# Mutations in a minibinder against a Haloferax DUF7344 domain-containing protein

Target, a DUF7344 domain-containing protein from Haloferax (possibly a single domain of it): MVAAAPPRLDEAFDALGNVHRRRLLMGLRRRRRARLDAATRDAAGGGGRDRDRLKVELFHVHLPKLADAGFVEWNRRRGSVACGPRFDEIEPLLRFLDEDAGELSAGGCD

Starting minibinder, 90 residues: DDADEDDRRIRRQIRQLRRRLIRIAKAPHGSSSIRDIKDILRQMRRVARKLRRFIRRHGLEDDEEAIDLMDLLAVMALVAKRLFRRLQRQ

Folding the sequences together gives this model.
């Protein structure tokens, strides 16, 4: 069996280069799909950022970027986002980042 | 100013390491790639220390871009370690 080619790392690094995109993708790893409001909550995390502005940025910038790379399937009309056809290429990186967060909270969660 | 210069230098070092990793991932070549990955991992540790010091010095622990850079380095390190293990199994 031929070993799987590594993911397109430049696209992966670009997708993960923004905290809101990372948090959104981390949320999709668990949920598989979400409405825009839930995706915005995931992308914001526990921060005090203006969620209305973040929602506009997700709609016009982040979700189109992730959809173009194939990491999400973004339906603008229905306002829904799901794991895209290339999500499995980025999922191991998301799992690694999630394990770091879990390590910090290893005492009680999950 | 000095903060802007250090920021630019750190970002440049991260881009150079990213580019080297991508090059190896596209065409891995035995022992020379293993040597290169070891060097990349060593350089990532140095850049991570520089970035952490920069973040503390300038109060950037909650800065979105600083967090992004630390997370990017962590992802790059994971990729480098996986490439290293794959090449050692040849």
């Amino acid at each position: 069996m031929v070993a799987a080619a590594p993911p397109r790392l430049d696209e992966a690094f670009d997708a993960l280069g923004n905290v809101h995109r990372r948090r959104l993708l981390m949320g999709l790893r668990r949920r598989r799909r979400a409405r825009l409001d839930a995706a915005t909550r995931d992308a914001a995390g526990g921060g005090g950022r203006d969620r209305d502005r973040l929602k506009v940025e997700l709609f016009h910038v982040h979700l189109p970027k992730l959809a173009d790379a194939g990491f999400v399937e973004w339906n603008r009309r229905r306002g829904s986002v799901a794991c895209g056809p290339r999500f499995d290429e980025i999922e191991p990186l998301l799992r690694f980042l999630d394990e770091d967060a879990g390590e910090l909270s290893a005492g009680g969660c999950d | 100013d000095d903060a802007d210069e250090d920021d630019r230098r750190i970002r440049r070092q991260i881009r150079q390491l990213r580019r080297r990793l991508i090059r190896i991932a596209k065409a891995p070549h035995g022992s020379s790639s293993i040597r290169d990955i070891k060097d990349i991992l060593r350089q990532m540790r140095r850049v991570a220390r520089k970035l952490r010091r920069f973040i503390r010095r300038h109060g950037l622990e909650d800065d979105e871009e600083a967090i992004d850079l630390m997370d990017l380095l962590a992802v790059m390190a994971l990729v480098a370690k996986r490439l290293f293990r794959r090449l050692q199994r040849q």

The site is largely helical. Binder helices 1 and 3 meet around target F13, and helix 3 also covers the nonpolar target residues L16, L93, F96 and L97. Alongside lies a more polar stretch, target G17 to R22, which faces binder E64, D68 and D71.

All structures and binding effects described here are computed, not measured. Each variant is made from and compared with the working design, the best sequence up to that point.

## D71→V

The mutation D71→V is predicted to diminish binding. Binder D71, on helix 3, lies against target R22 and forms a salt bridge with it. Valine cannot pair with that charge, which may be the cost in this sequence, although the variant is not placed reliably enough to show its contacts.

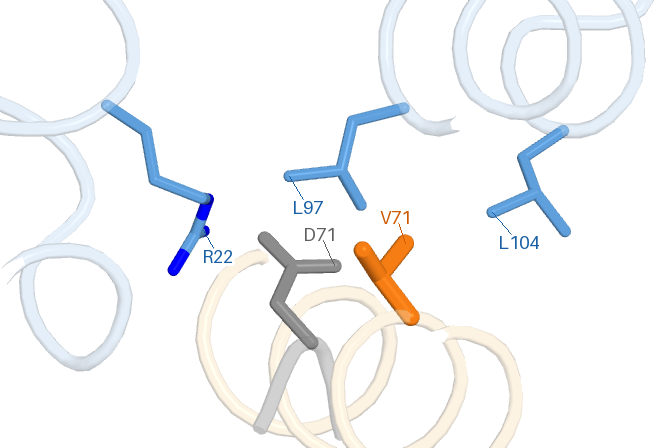
Binder D71→V near target R22, L97 and L104, with the old side chain gray, the new one orange and target residues blue. The close-ups each come from a single predicted structure, whose polar contacts are dashed; the description keeps to bonds found in a majority of the models.

## I22→Y/R82→Y

The variant I22→Y/R82→Y ranks worse. Binder I22, on helix 1, fits against target L9, D10 and F13, while binder R82, on helix 3, sits near the similarly charged target R95. No dependable binding mode emerges with the tyrosines. Crowding at position 22 could outweigh any relief of repulsion at 82, but the effects cannot be separated.

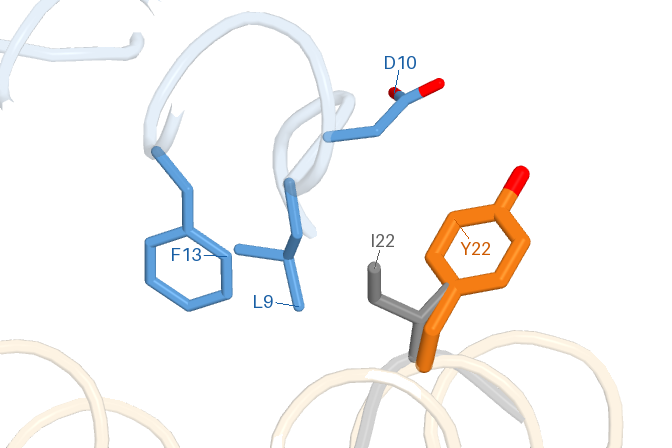
Binder I22→Y, overlaid on the earlier pose, with target L9, D10 and F13.

## D71→A/A74→D

With D71→A/A74→D, the design is expected to be a weaker binder. Alanine removes the charge that pairs with target R22, and aspartate puts a carboxylate where binder A74 grazes the nonpolar ring of target F96. Either could be unfavorable, and the new contacts are uncertain.

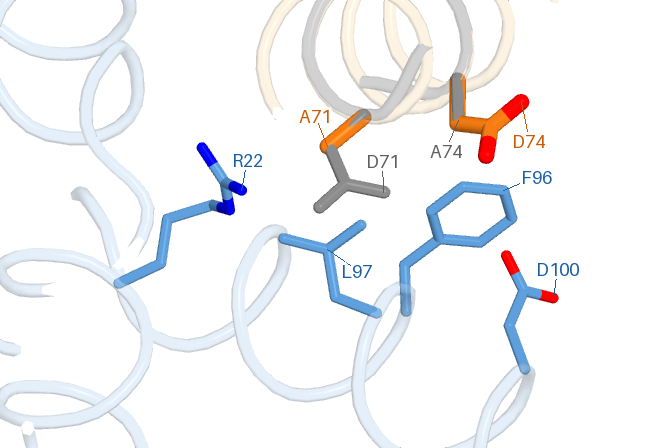
Binder D71→A/A74→D, overlaid on the earlier pose, with target R22, F96, L97 and D100.

## A74→E/R86→K

Introducing A74→E/R86→K leaves the ranking about the same. On helix 3, binder E74 reaches target G102, E103 and L104 and hydrogen-bonds to the backbone of the last two, while K86 loses the arginine's faint contact with target A4. Binder A48 and R52 also engage target L104, and target L93 exchanges binder V75 and L78 for V79. The added contacts bring no clear predicted benefit, so the starting sequence remains the working design.

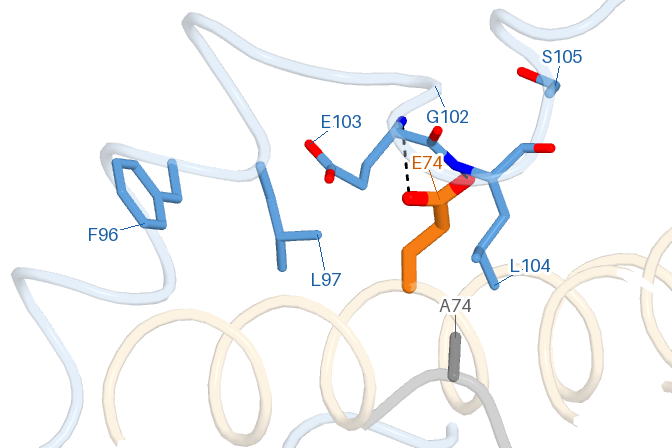
Binder A74→E with target F96, L97 and G102 to S105.

## E64→S

E64→S ranks worse than the working design. Binder E64, on helix 3, touches target V19, hydrogen-bonds to target H20 and forms a salt bridge with target R49. Serine is short and neutral and probably cannot maintain these interactions; the variant has no well-defined position on the target.

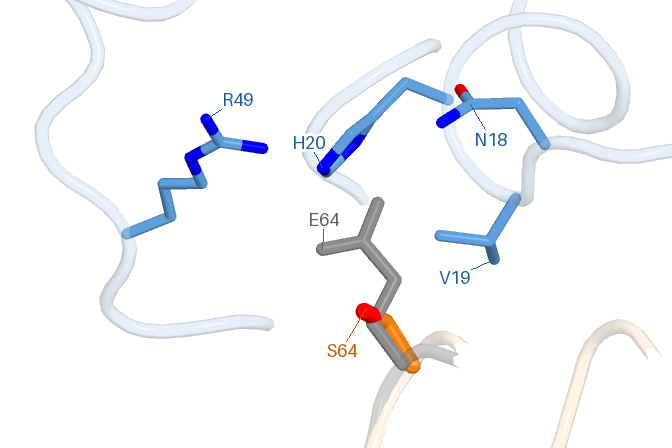
Binder E64→S, overlaid on the earlier pose, with target N18, V19, H20 and R49.

## D71→T/L72→K

Together, D71→T/L72→K are predicted to diminish binding. Binder D71 pairs with target R22, and its neighbor L72 rests on target F13. The variant's contacts cannot be assigned with confidence. Losing the ion pair may contribute, as may placing a charged lysine in a nonpolar part of the interface.

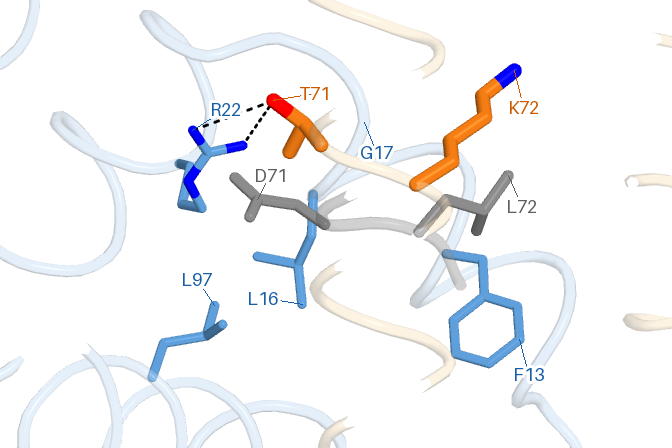
Binder D71→T/L72→K with target F13, L16, G17, R22 and L97.

## A3→P/K26→E

The variant A3→P/K26→E ranks better and becomes the working design. Both positions belong to binder helix 1. Residue 3 has no lasting contact with the target before or after, whereas E26 gains one with target P7 that lysine lacked. That contact may help, but so might proline, which is often tolerated near the start of a helix.

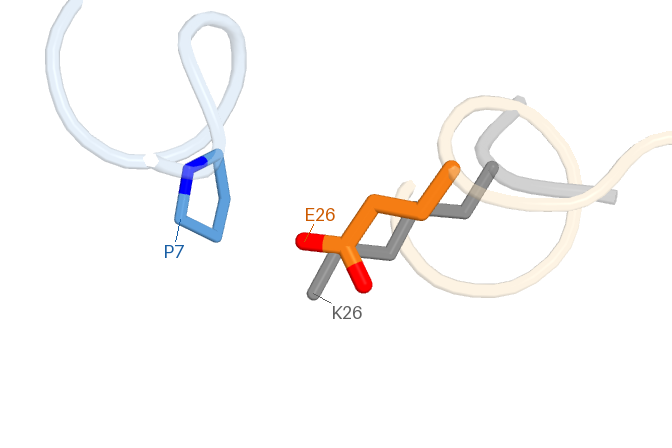
Binder K26→E with target P7.

## I22→H/V75→T

I22→H/V75→T is expected to give a much weaker binder. In the working design, binder I22 contacts target P7, D10 and F13, and binder V75, on helix 3, nestles among target F13, L16, L93 and L97. The variant cannot be placed reliably. Both mutations bring polar groups into mostly nonpolar surroundings, where shedding water without gaining a hydrogen-bond partner is likely to be costly.

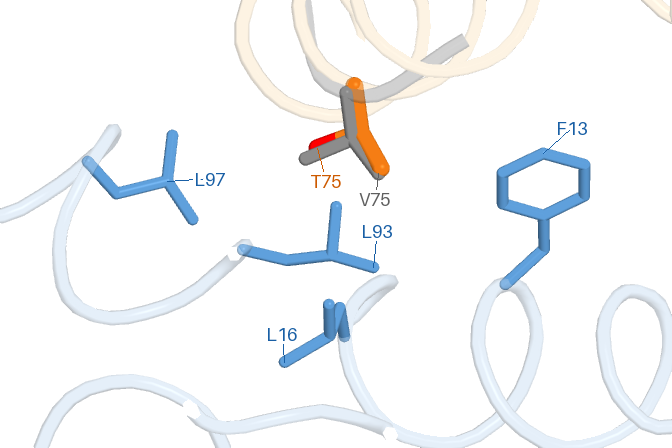
Binder V75→T, overlaid on the earlier pose, with target F13, L16, L93 and L97.

## I34→V

The single mutation I34→V ranks worse. Neither side chain at this helix 2 position makes a persistent target contact. Even so, the binder shifts, losing the hydrogen bond from its R18 to the backbone of target D10 and the contact between its E26 and target P7. Altered packing within the binder is a possible cause, which the contacts do not establish.

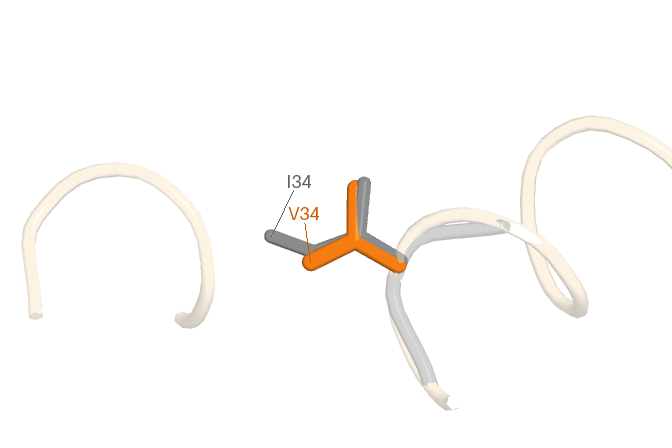
Binder I34→V, with the old binder overlaid on the new pose and no target residue close enough to draw.

## R18→N/D68→N

R18→N/D68→N is predicted to diminish binding sharply. Binder R18, on helix 1, forms salt bridges with target D10 and D14, hydrogen-bonds to the D10 backbone and leans on target F13. Binder D68, on helix 3, lies against target G17 and N18, hydrogen-bonds to the target V19 backbone and pairs with target R22. The asparagines remove both charges, plausibly explaining why no convincing complex is modelled, though each mutation's share is unknown.

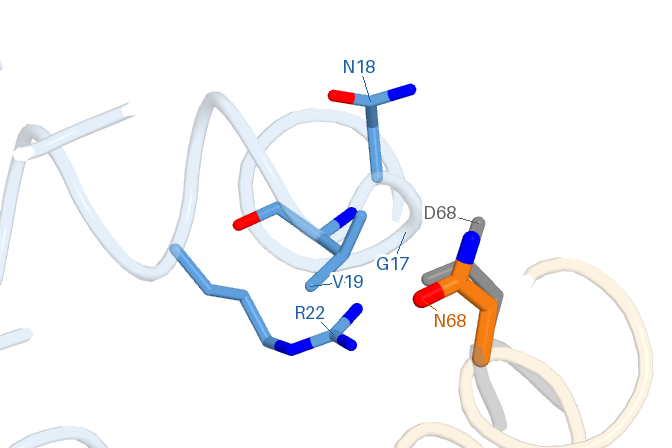
Binder D68→N, overlaid on the earlier pose, with target G17, N18, V19 and R22.

## L78→H

With L78→H, the design is expected to be a stronger binder, and the mutation is carried forward. Binder L78, on helix 3, contacts target L93 and F96; histidine keeps only F96, which binder A74 now also meets. Binder E26 loosens from target P7, and binder R82 is no longer close to target R95. A ring that suits F96, or reduced charge repulsion, could account for the gain.

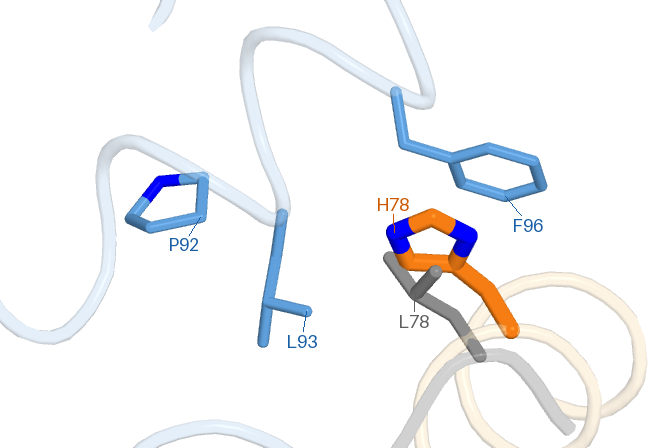
Binder L78→H with target P92, L93 and F96.

## A74→I

A74→I ranks worse. Binder A74 sits against target F96, but isoleucine only brushes target L97, and the binder moves on the target. A β-branched side chain may fit poorly here. Size alone is a less likely explanation, since glutamate was tolerated in an earlier double variant.

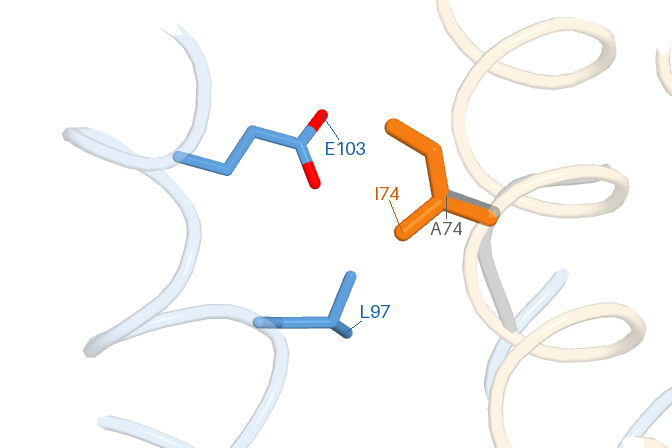
Binder A74→I with target L97 and E103, the old binder overlaid on the new pose.

## A66→M/D71→V

A66→M/D71→V is predicted to boost binding greatly, and both mutations enter the working design. On helix 3, binder residue 66 has no stable target contact as either alanine or methionine. Binder V71 gives up the salt bridge but still lies against target R22 and now reaches target L97, plausibly extending the nonpolar interface.

D71→V alone ranked worse in the starting sequence, so its effect appears to depend on context. M66, the previously accepted mutations or both could make the difference, and the gain cannot be assigned to valine alone.

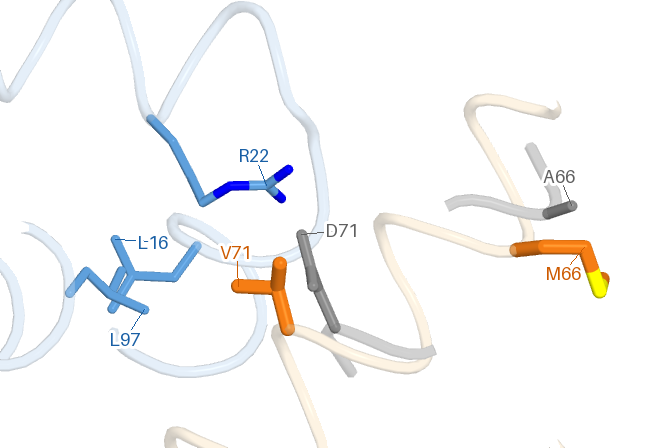
Binder A66→M/D71→V with target L16, R22 and L97.

## R18→L

The variant R18→L ranks far worse. Leucine could in principle still cover target F13, but it cannot reproduce the arginine's salt bridges with target D10 and D14 or its hydrogen bond to the D10 backbone. The binder's placement becomes uncertain. As the only mutation, it suggests that these polar interactions matter considerably.

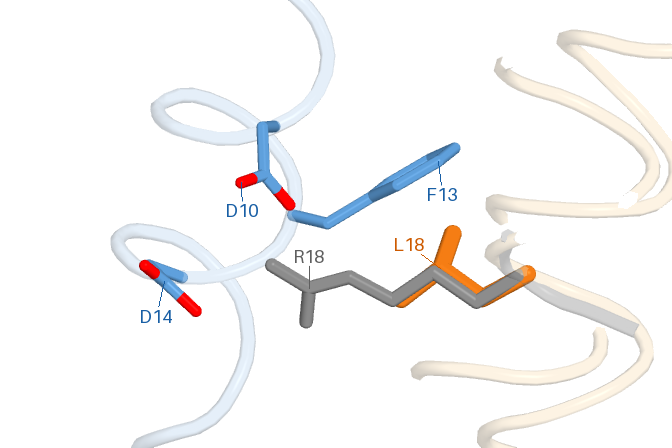
Binder R18→L, overlaid on the earlier pose, with target D10, F13 and D14.

## A48→G/R52→Q

Predicted binding is essentially unchanged by A48→G/R52→Q, which is not retained. On binder helix 2, A48 has no regular target contact and R52 only skims target L104. Neither replacement engages the target, consistent with a peripheral role for both positions.

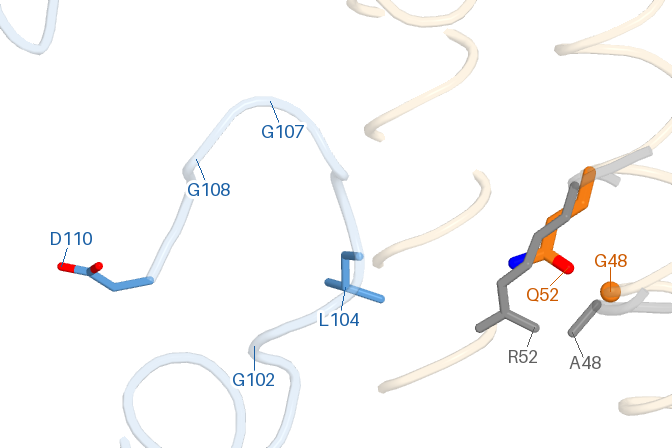
Binder A48→G/R52→Q with target G102, L104, G107, G108 and D110.

## E26→P/A48→S

E26→P/A48→S ranks about level with the working design, which stays as it is. Binder E26 has only glancing contact with target P6 and P7, and proline settles against P6. Binder residue 48 remains unengaged. The closer contact at this edge of the site seems to offer little net benefit.

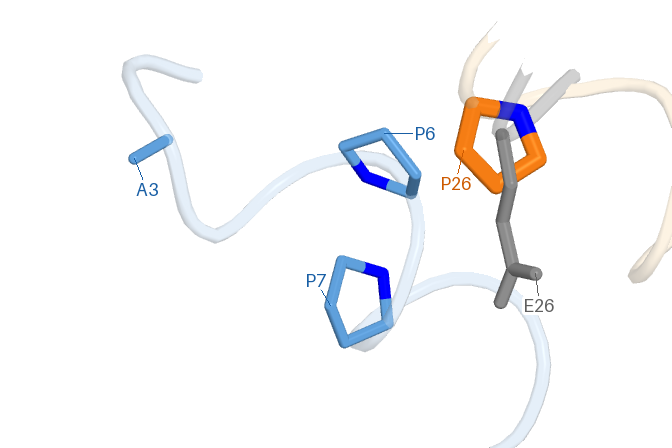
Binder E26→P with target A3, P6 and P7.

## R18→H/E64→Y

The variant R18→H/E64→Y is expected to be a far weaker binder. Histidine is shorter than arginine and mostly neutral, so it is unlikely to bridge target D10 and D14. Binder E64 by now makes only marginal contact with target V19 and H20. The new contacts are unresolved; the result for R18→L points toward position 18, although tyrosine may add a penalty.

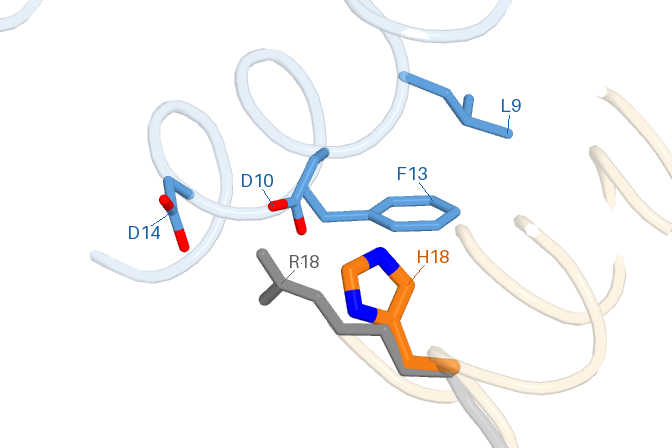
Binder R18→H, overlaid on the earlier pose, with target L9, D10, F13 and D14.

## R45→K/R52→N

R45→K/R52→N makes no appreciable difference to the ranking and is not carried forward. On binder helix 2, residue 45 has no sustained target contact in either form, and N52 loses only a light touch on target L104. These side chains appear to contribute little to the interface.

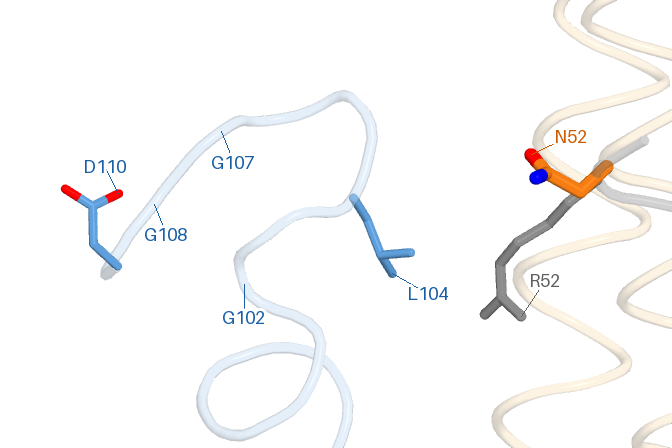
Binder R52→N with target G102, L104, G107, G108 and D110.

## A3→P/K26→E/A66→M/D71→V/L78→H

The best design overall carries these five mutations, ranks far better than the start and has a confidently predicted interface.

Final sequence: DDPDEDDRRIRRQIRQLRRRLIRIAEAPHGSSSIRDIKDILRQMRRVARKLRRFIRRHGLEDDEEMIDLMVLLAVMAHVAKRLFRRLQRQ

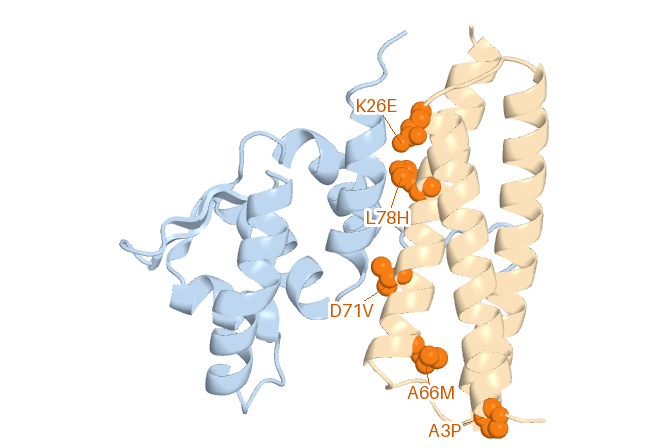
The whole final complex, with the target pale blue, the binder pale orange and side chains that differ from the start as orange spheres.

## What the target asks of a binder

The predictions favor a nonpolar center built around target F13, supplied by binder L21 and I22 on helix 1 and L72, M76, V75 and V79 on helix 3. Complementary charges flank it. Arginine at binder position 18, facing target D10 and D14, has the clearest support. Binder D68 pairs with target R22 and the V19 backbone, though it is never tested alone.

Toward target F96 and L97, the favored combination is a small alanine at binder position 74, histidine at 78 and valine at 71. Valine is favored only in the sequence that also carries P3, E26, M66 and H78; every variant that removes D71 from the starting sequence ranks worse.

The predictions argue against replacing binder R18 or placing isoleucine at 74, and against shortening E64 to serine in the starting design. Paired mutations also suggest avoiding rings at binder position 22 and polar or charged groups at 72 and 75. Binder positions 45, 48 and 52 tolerate the substitutions tried, but lack of target contact does not make a position free to vary: at 34, isoleucine is favored over valine.